The target was small ribosomal subunit protein bS16 from Staphylococcus aureus.

Target sequence: MAVKIRLTRLGSKRNPFYRIVVADARSPRDGRIIEQIGTYNPTSANAPEIKVDEALALKWLNDGAKPTDTVHNILSKEGIMKKFDEQKKAK

Starting minibinder: MKYYGDKEAEERFYDLASAVWDYGEENGIDALSDIAALAVPYVKNGVITDPNLPEKVRKAIEEQPEEIRKPLKELLEYIE

The predicted pose of the binder on its target:
Amino acid sequence: MAVKIRLTRLGSKRNPFYRIVVADARSPRDGRIIEQIGTYNPTSANAPEIKVDEALALKWLNDGAKPTDTVHNILSKEGIMKKFDEQKKAK
Amino acid sequence: MKYYGDKEAEERFYDLASAVWDYGEENGIDALSDIAALAVPYVKNGVITDPNLPEKVRKAIEEQPEEIRKPLKELLEYIE
């Protein structure tokens, strides 16, 4: 099963925010998601706000989920990609 | 940062980002949807979420269909 970690947009055109979600790559983009692992709020008051459940993110990365470039960027900024790489080497 | 504090430019930027997002979603092009999502903080807060974003936009201008190139070029002007 091919699994992606991607953003889905919520909110409005001029006040967007996003969920970071795990979905089957074969599913329609407006279809069911498997699981939400975080949020990205680019319009938060002082700075963009990123919230990621690290344990869920690592679980899905270890299960072979492929992040899009943006999700990879987010996870890298949160230190999760580094931790994932370190966990792979320790196995 | 170029248009920081300009409400009309900010609203135009959101309309552009939304158009790029919608096109990416309709056509299944993650690169476009991702560009739209990463670009929002540049105009709103002057925050650089991905320092490679201008390069990603330039690549998309070259690779994507003609109908999305003008919105991408205009978007690039806001973030460059």
């Amino acid at each position: 099963m091919a699994v992606k970690i991607r953003l889905t947009r919520l909110g409005s055109k001029r006040n967007p925010f996003y969920r970071i979600v795990v979905a089957d790559a074969r599913s329609p983009r407006d279809g069911r998601i498997i699981e939400q692992i975080g949020t990205y709020n680019p319009t938060s008051a002082n700075a963009p706000e990123i919230k990621v459940d690290e344990a869920l993110a690592l679980k899905w990365l270890n299960d072979g989920a492929k992040p899009t470039d943006t999700v990879h960027n987010i996870l890298s900024k949160e230190g999760i990609m580094k931790k994932f790489d370190e966990q792979k080497k320790a196995k | 940062m170029k248009y920081y504090g300009d409400k009309e430019a900010e609203e135009r930027f959101y309309d552009l980002a939304s158009a790029v997002w919608d096109y990416g979603e309709e056509n299944g092009i993650d690169a476009l949807s991702d560009i739209a999502a990463l670009a929002v903080p540049y105009v709103k807060n002057g925050v650089i979420t991905d320092p490679n974003l201008p390069e990603k936009v330039r690549k998309a201008i070259e690779e994507q269909p003609e109908e999305i190139r003008k919105p991408l070029k205009e978007l690039l002007e806001y973030i460059e």

All structures and binding outcomes here were predicted by computation, with no measurements behind them.

## Mutant 1: D15I, N45W

In the starting design, the first template, D15 on helix 1 formed salt bridges with target K13 and R14, while N45 on helix 2 grazed the target's P42–P48 loop. By the model's reckoning, the mutant was a slightly weaker binder and was dropped.

W45 spread along that loop and hydrogen-bonded to its backbone, but I15 found no steady partner. Losing the salt bridges probably outweighed the added packing.

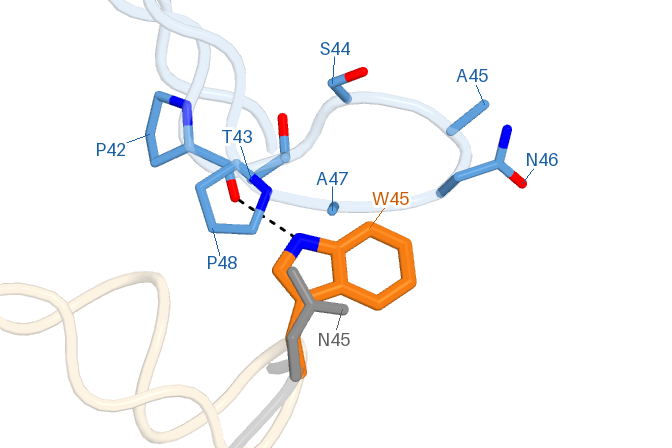
N45W beside target P42–P48, with the old side chain gray, the new one orange and target residues blue. The close-ups each come from a single predicted structure, whose polar contacts are dashed; some don't hold up in repeat predictions, and the text doesn't count them.

## Mutant 2: P41H, K44V

On helix 2, P41 rested against target P42 and P48, and K44 brushed target T43. The binder bearing both replacements was predicted to perform like the template, which stayed.

H41 hydrogen-bonded to target Y40, and V44 hardly reached the target. Binder D34 lost a hydrogen bond to target T70, so gains and losses may have cancelled.

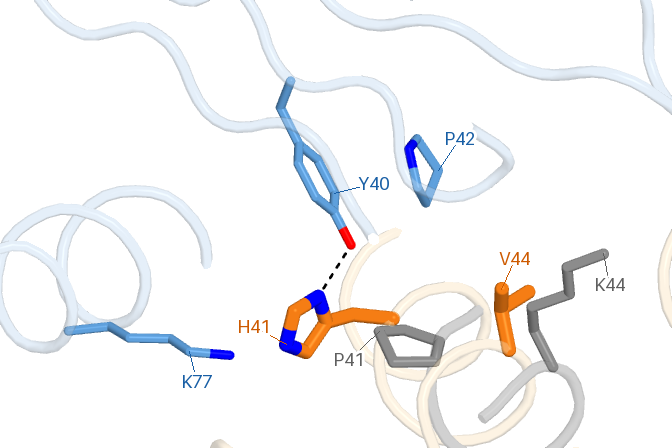
P41H and K44V near target Y40, P42 and K77, with the old binder laid onto the new pose.

## Mutant 3: D34Q, V40D

Also on helix 2, D34 hydrogen-bonded to target T70, and V40 sat against target P16 and P42. Predicted affinity was maintained, and the template was unchanged.

Q34 touched target D69 and T70 without those hydrogen bonds. D40 kept the valine's contacts, adding a salt bridge to target R9 and a hydrogen bond to target Y18. These polar partners may explain why a small charged residue was tolerated.

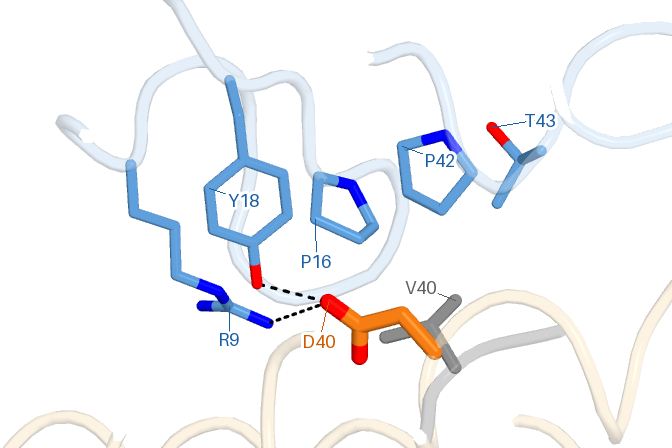
V40D with target R9, P16, Y18 and P42.

## Mutant 4: L38M, V40I

Binder L38 leaned on target T70, and V40 on target P16 and P42. With these replacements in place, modelled binding was stronger, and this became the template.

Both kept their partners, while M38 also reached target Y40 and I40 reached target Y18. Modest extra hydrophobic reach toward these tyrosines plausibly improved the fit, though neither replacement could be credited alone.

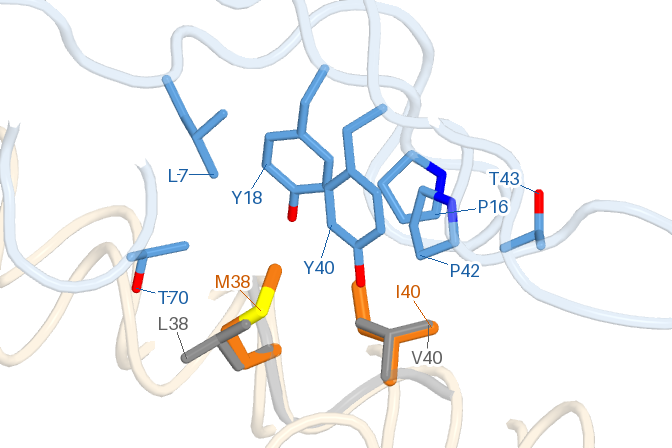
L38M and V40I among target P16, Y18, Y40, P42 and T70.

## Mutant 5: E25W, N45V

E25 on helix 1 paired with target R6 and touched target R29. Binder N45 hydrogen-bonded to the target's S44 backbone and touched its A47. The model rated this mutant as good a binder as the template, which was retained.

W25 traded the salt bridge for packing against target T8, still touching R29, while V45 only skimmed the target loop. The indole's broad surface may have offset the lost polar contacts.

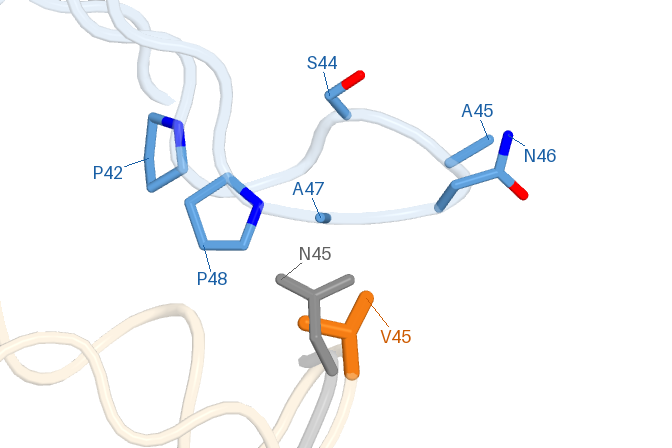
N45V beside target S44, A45, A47 and P48.

## Mutant 6: I40Y, N45Y

Binder I40 nestled against target P16, Y18 and P42, and N45 met target S44 and A47. The binder bearing both tyrosines underperformed the template in the prediction and was discarded.

Both gained contacts: position 40 added target T43, and Y45 hydrogen-bonded along the target loop's backbone. However, binder M38 lost target Y40 and binder V47 lost target P48. A bulky ring at position 40 may have displaced neighbouring packing.

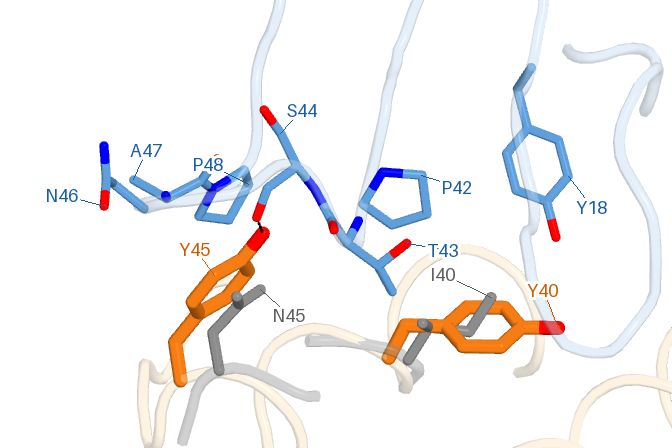
I40Y and N45Y with target Y18, P42, T43, S44 and P48.

## Mutant 7: D34H, M38W

Binder D34 hydrogen-bonded to target T68 and T70, and M38 lay against target Y40 and T70. Computed affinity worsened slightly, so neither replacement was kept.

H34 still bonded to target T70, and W38 extended to target N73 and I74. Elsewhere, binder D15 lost target K13 and I40 lost target Y18, suggesting that the larger rings shifted the binder at a cost to other contacts.

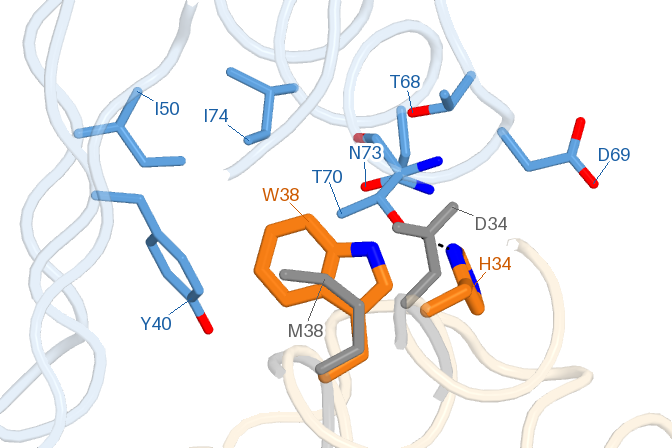
D34H and M38W near target Y40, D69, T70, N73 and I74.

## Mutant 8: A37V, N45Y

A37 on helix 2 touched target Y18 and hydrogen-bonded through its backbone to target Y40, while N45 met target S44 and A47. With the pair in place, predicted binding was slightly stronger, making this the template.

V37 fitted against target L7, Y18, Y40 and T70. Y45 kept the bond to the target's S44 backbone and covered more of that loop. Either could have helped by burying more surface, and N45Y's presence here pointed to I40Y as the likelier problem in mutant 6.

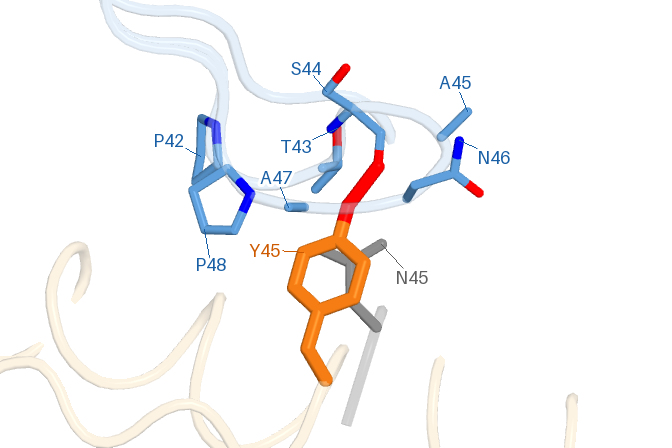
N45Y along target P42–P48.

## Mutant 9: Y14L, I48E

Y14 on helix 1 lay across target R14, P16 and T43, whereas I48, in a binder loop, had no lasting target contact. By the model's reckoning, the mutant equalled the template, which stayed.

L14 kept target R14 and P16 but lost T43, and E48 remained unengaged. Leucine apparently supplied enough of the ring's packing.

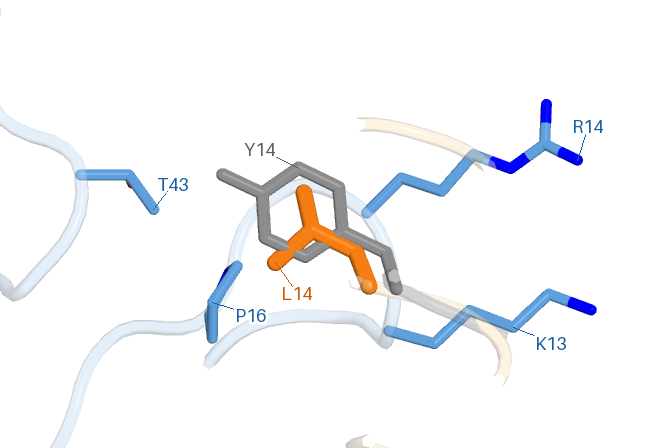
Y14L with target K13, R14, P16 and T43.

## Mutant 10: Y14L, S33T

Binder Y14, against target R14, P16 and T43, was now replaced alongside helix 2's S33, which grazed target R29. This binder performed like the template in the model and was not adopted.

L14 touched only target R14. T33 hydrogen-bonded to target R29, but binder E25 lost its salt bridge to target R6, possibly an even exchange.

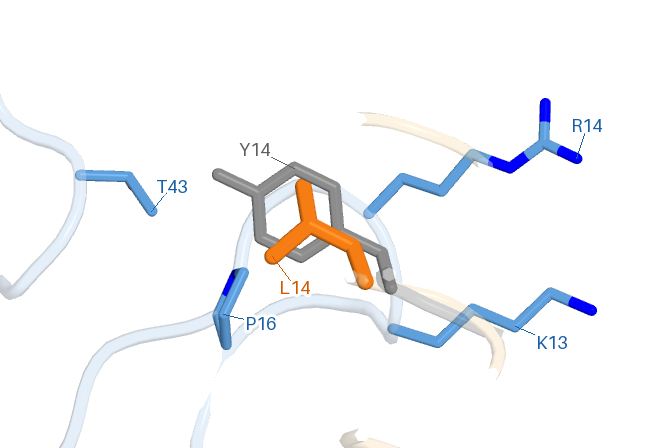
Y14L near target R14, P16 and T43.

## Mutant 11: E25W, I40F

Binder E25 formed salt bridges with target R6 and R29, and I40 contacted target P16, Y18 and P42. Predicted affinity worsened, and the template stood.

W25 lay against target T8, R29 and D30 without the salt bridges, and F40 exchanged target Y18 for T43. Since E25W had been tolerated in mutant 5, suspicion fell again on an aromatic ring at position 40.

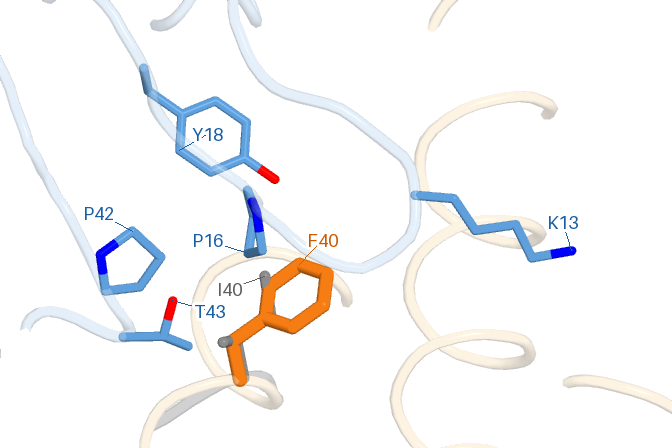
I40F with target P16, Y18, P42 and T43.

## Mutant 12: M38S, I40M

Binder M38 touched target T70, while I40 sat against target P16, Y18 and P42. With both replacements in place, computed binding was weaker, and the mutant was set aside.

S38 made no stable contact, and M40 lost target Y18. Serine was probably too short, and flexible methionine may have fitted less well than branched isoleucine, but their effects could not be separated.

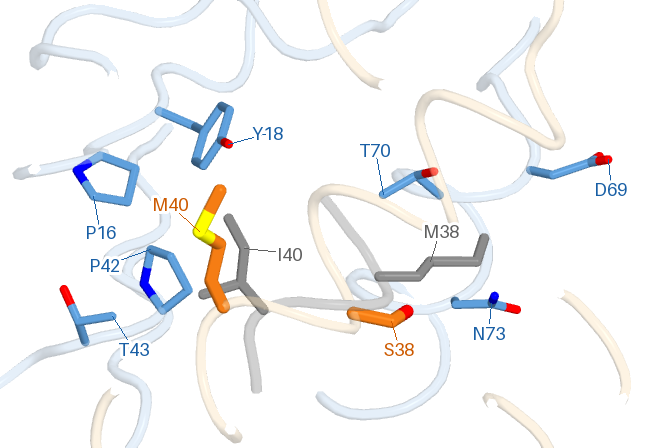
M38S and I40M near target P16, Y18, P42 and T70.

## Mutant 13: D15Y, E25W

Both binder acids made salt bridges, D15 with target K13 and R14, and E25 with target R6 and R29. The model judged the mutant on a par with the template, which was kept.

Y15 rested on target K13 and R14, bonding backbone to backbone with K13, and W25 covered target R6, T8 and R29. Aromatic rings can lie along lysine and arginine side chains, which may explain why Y15 stayed engaged where I15 had not.

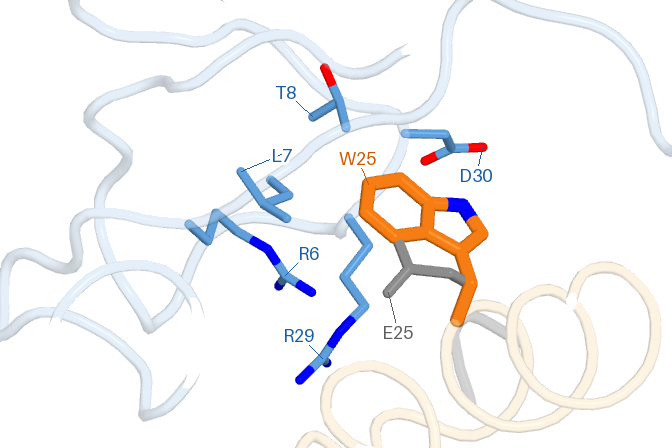
E25W beside target R6, T8 and R29.

## Mutant 14: Y14Q, E25W

Binder Y14 spanned target R14, P16 and T43, and E25 paired with target R6 and R29. The binder carrying these replacements was expected to perform like the template and did not displace it.

Q14 touched target R14 and hydrogen-bonded to its backbone, while W25 settled against target T8 and R29. Both positions seemed able to trade between polar contacts and packing.

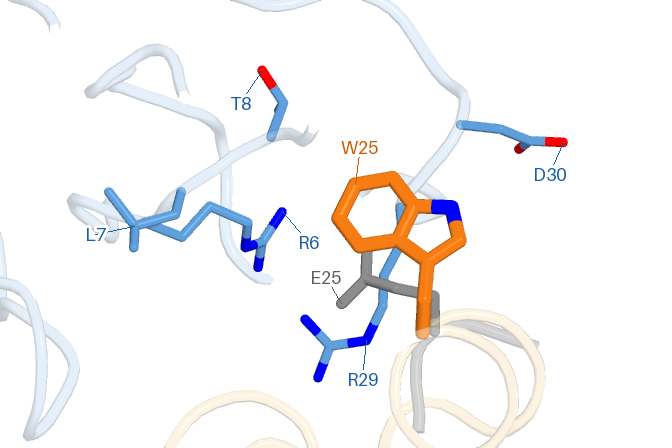
E25W with target R6, T8, R29 and D30.

## Mutant 15: S18D, T49E

S18 on helix 1 hydrogen-bonded to target R9 and touched target K13. In the binder loop, T49's backbone bonded to target N73. Modelled affinity held steady, leaving the template unchanged.

D18 formed a salt bridge with target R9, while E49 paired with target K77 and hydrogen-bonded to target Y40. Binder D22 lost its own bridge to that arginine, so D18 may merely have taken over an existing partner.

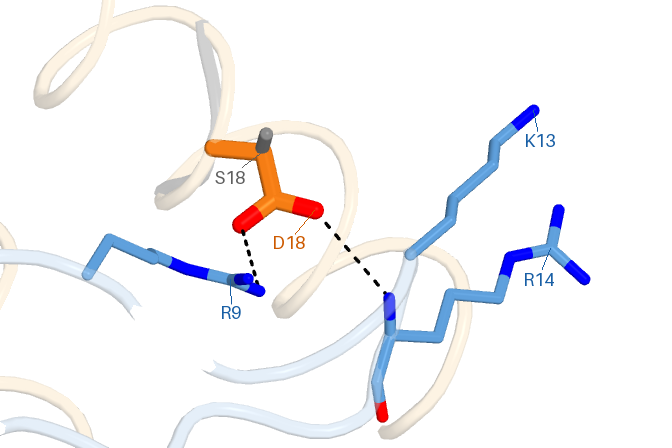
S18D among target R9, K13 and R14.

## Mutant 16: A17V, S33T

A17 on helix 1 had no consistent target contact, and binder S33 only brushed target R29. With both replaced, predicted binding was slightly stronger, and this became the template.

Neither new residue steadily touched the target, and binder E25 lost its bridge to target R6, so the contacts did not explain the gain. S33T had brought no improvement alongside Y14L, which tentatively suggested an effect of V17 within the binder.

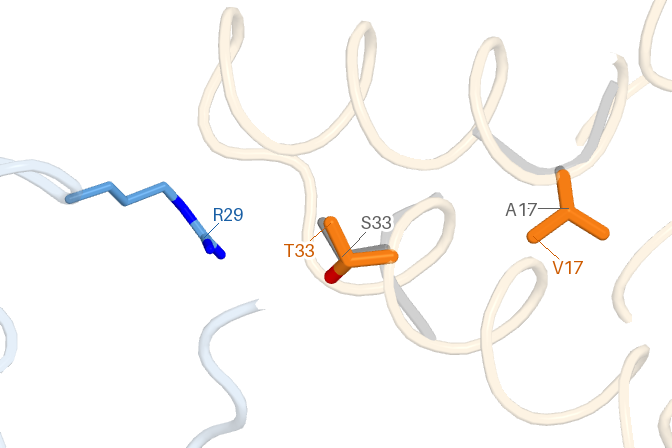
A17V and S33T with target R29.

## Mutant 17: V47L, K70E

V47 in the binder loop just reached target P48, while K70 on helix 4 had no steady target partner. By the model's reckoning, this mutant was a stronger binder, and it became the template.

L47 sat against target P48, and binder E25 regained its bridge to target R6. Leucine's extra length plausibly closed a gap. E70 stayed out of contact, though its negative charge might have suited this basic target, and neither replacement was tested alone.

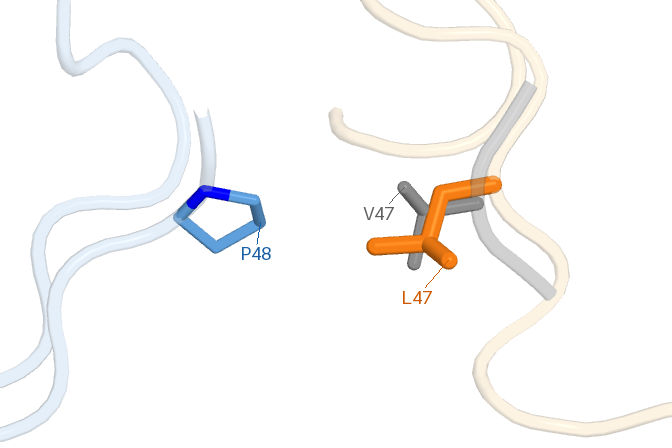
V47L beside target P48.

## Mutant 18: W21F, K44V

W21 on helix 1 covered target L7, T8, R9 and Y18, and binder K44 leaned on target T43. The binder bearing both replacements matched the template in the prediction and was not carried forward.

F21 kept all those partners except target L7, while V44 only grazed target T43. The smaller aromatic ring apparently did most of tryptophan's job.

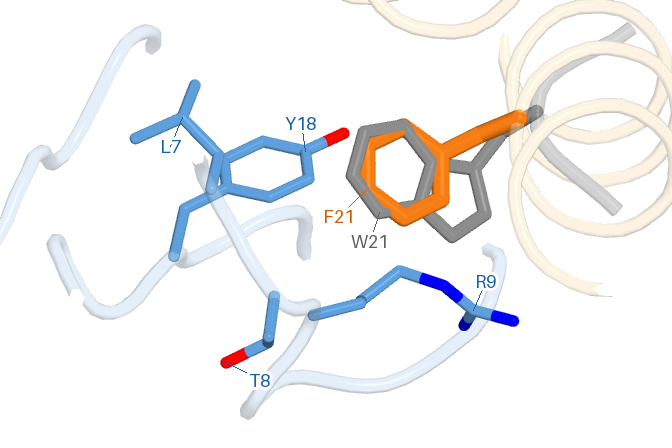
W21F against target L7, T8, R9 and Y18.

## The resulting design

The best design was mutant 17, carrying A17V, S33T, A37V, L38M, V40I, N45Y, V47L and K70E. It was predicted to bind far better than the starting design, with moderate confidence in the modelled interface.

Final sequence: MKYYGDKEAEERFYDLVSAVWDYGEENGIDALTDIAVMAIPYVKYGLITDPNLPEKVRKAIEEQPEEIREPLKELLEYIE

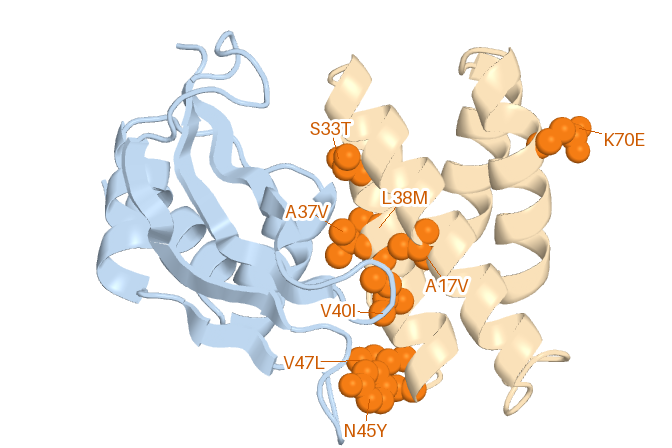
The final complex, with the target pale blue, the binder pale orange and side chains that differ from the start as orange spheres.

## What this target wants

The predictions favored medium-sized hydrophobic side chains on helix 2 and the following loop: V37 against target L7, Y18, Y40 and T70, M38 against target T70, I40 against target P42, and L47 against target P48. Binder Y45 covered the adjoining target loop. These replacements all arrived in pairs, so their individual shares remained uncertain.

On helix 1, the favored design kept an aromatic residue at position 21 over target L7–R9. Around it, binder E11, D15, D22, E25 and helix 2's D30 met the target's lysines and arginines, while D34 hydrogen-bonded to target T70. Binder positions 14 and 25 appeared tolerant, accepting leucine or glutamine and tryptophan, respectively.

The predictions argued against aromatic or long side chains at binder position 40 and, less firmly, against serine or tryptophan at 38 and isoleucine at 15. Larger residues often gained local contacts while others slipped elsewhere, and the model more often favored small extensions of hydrophobic side chains already facing the target.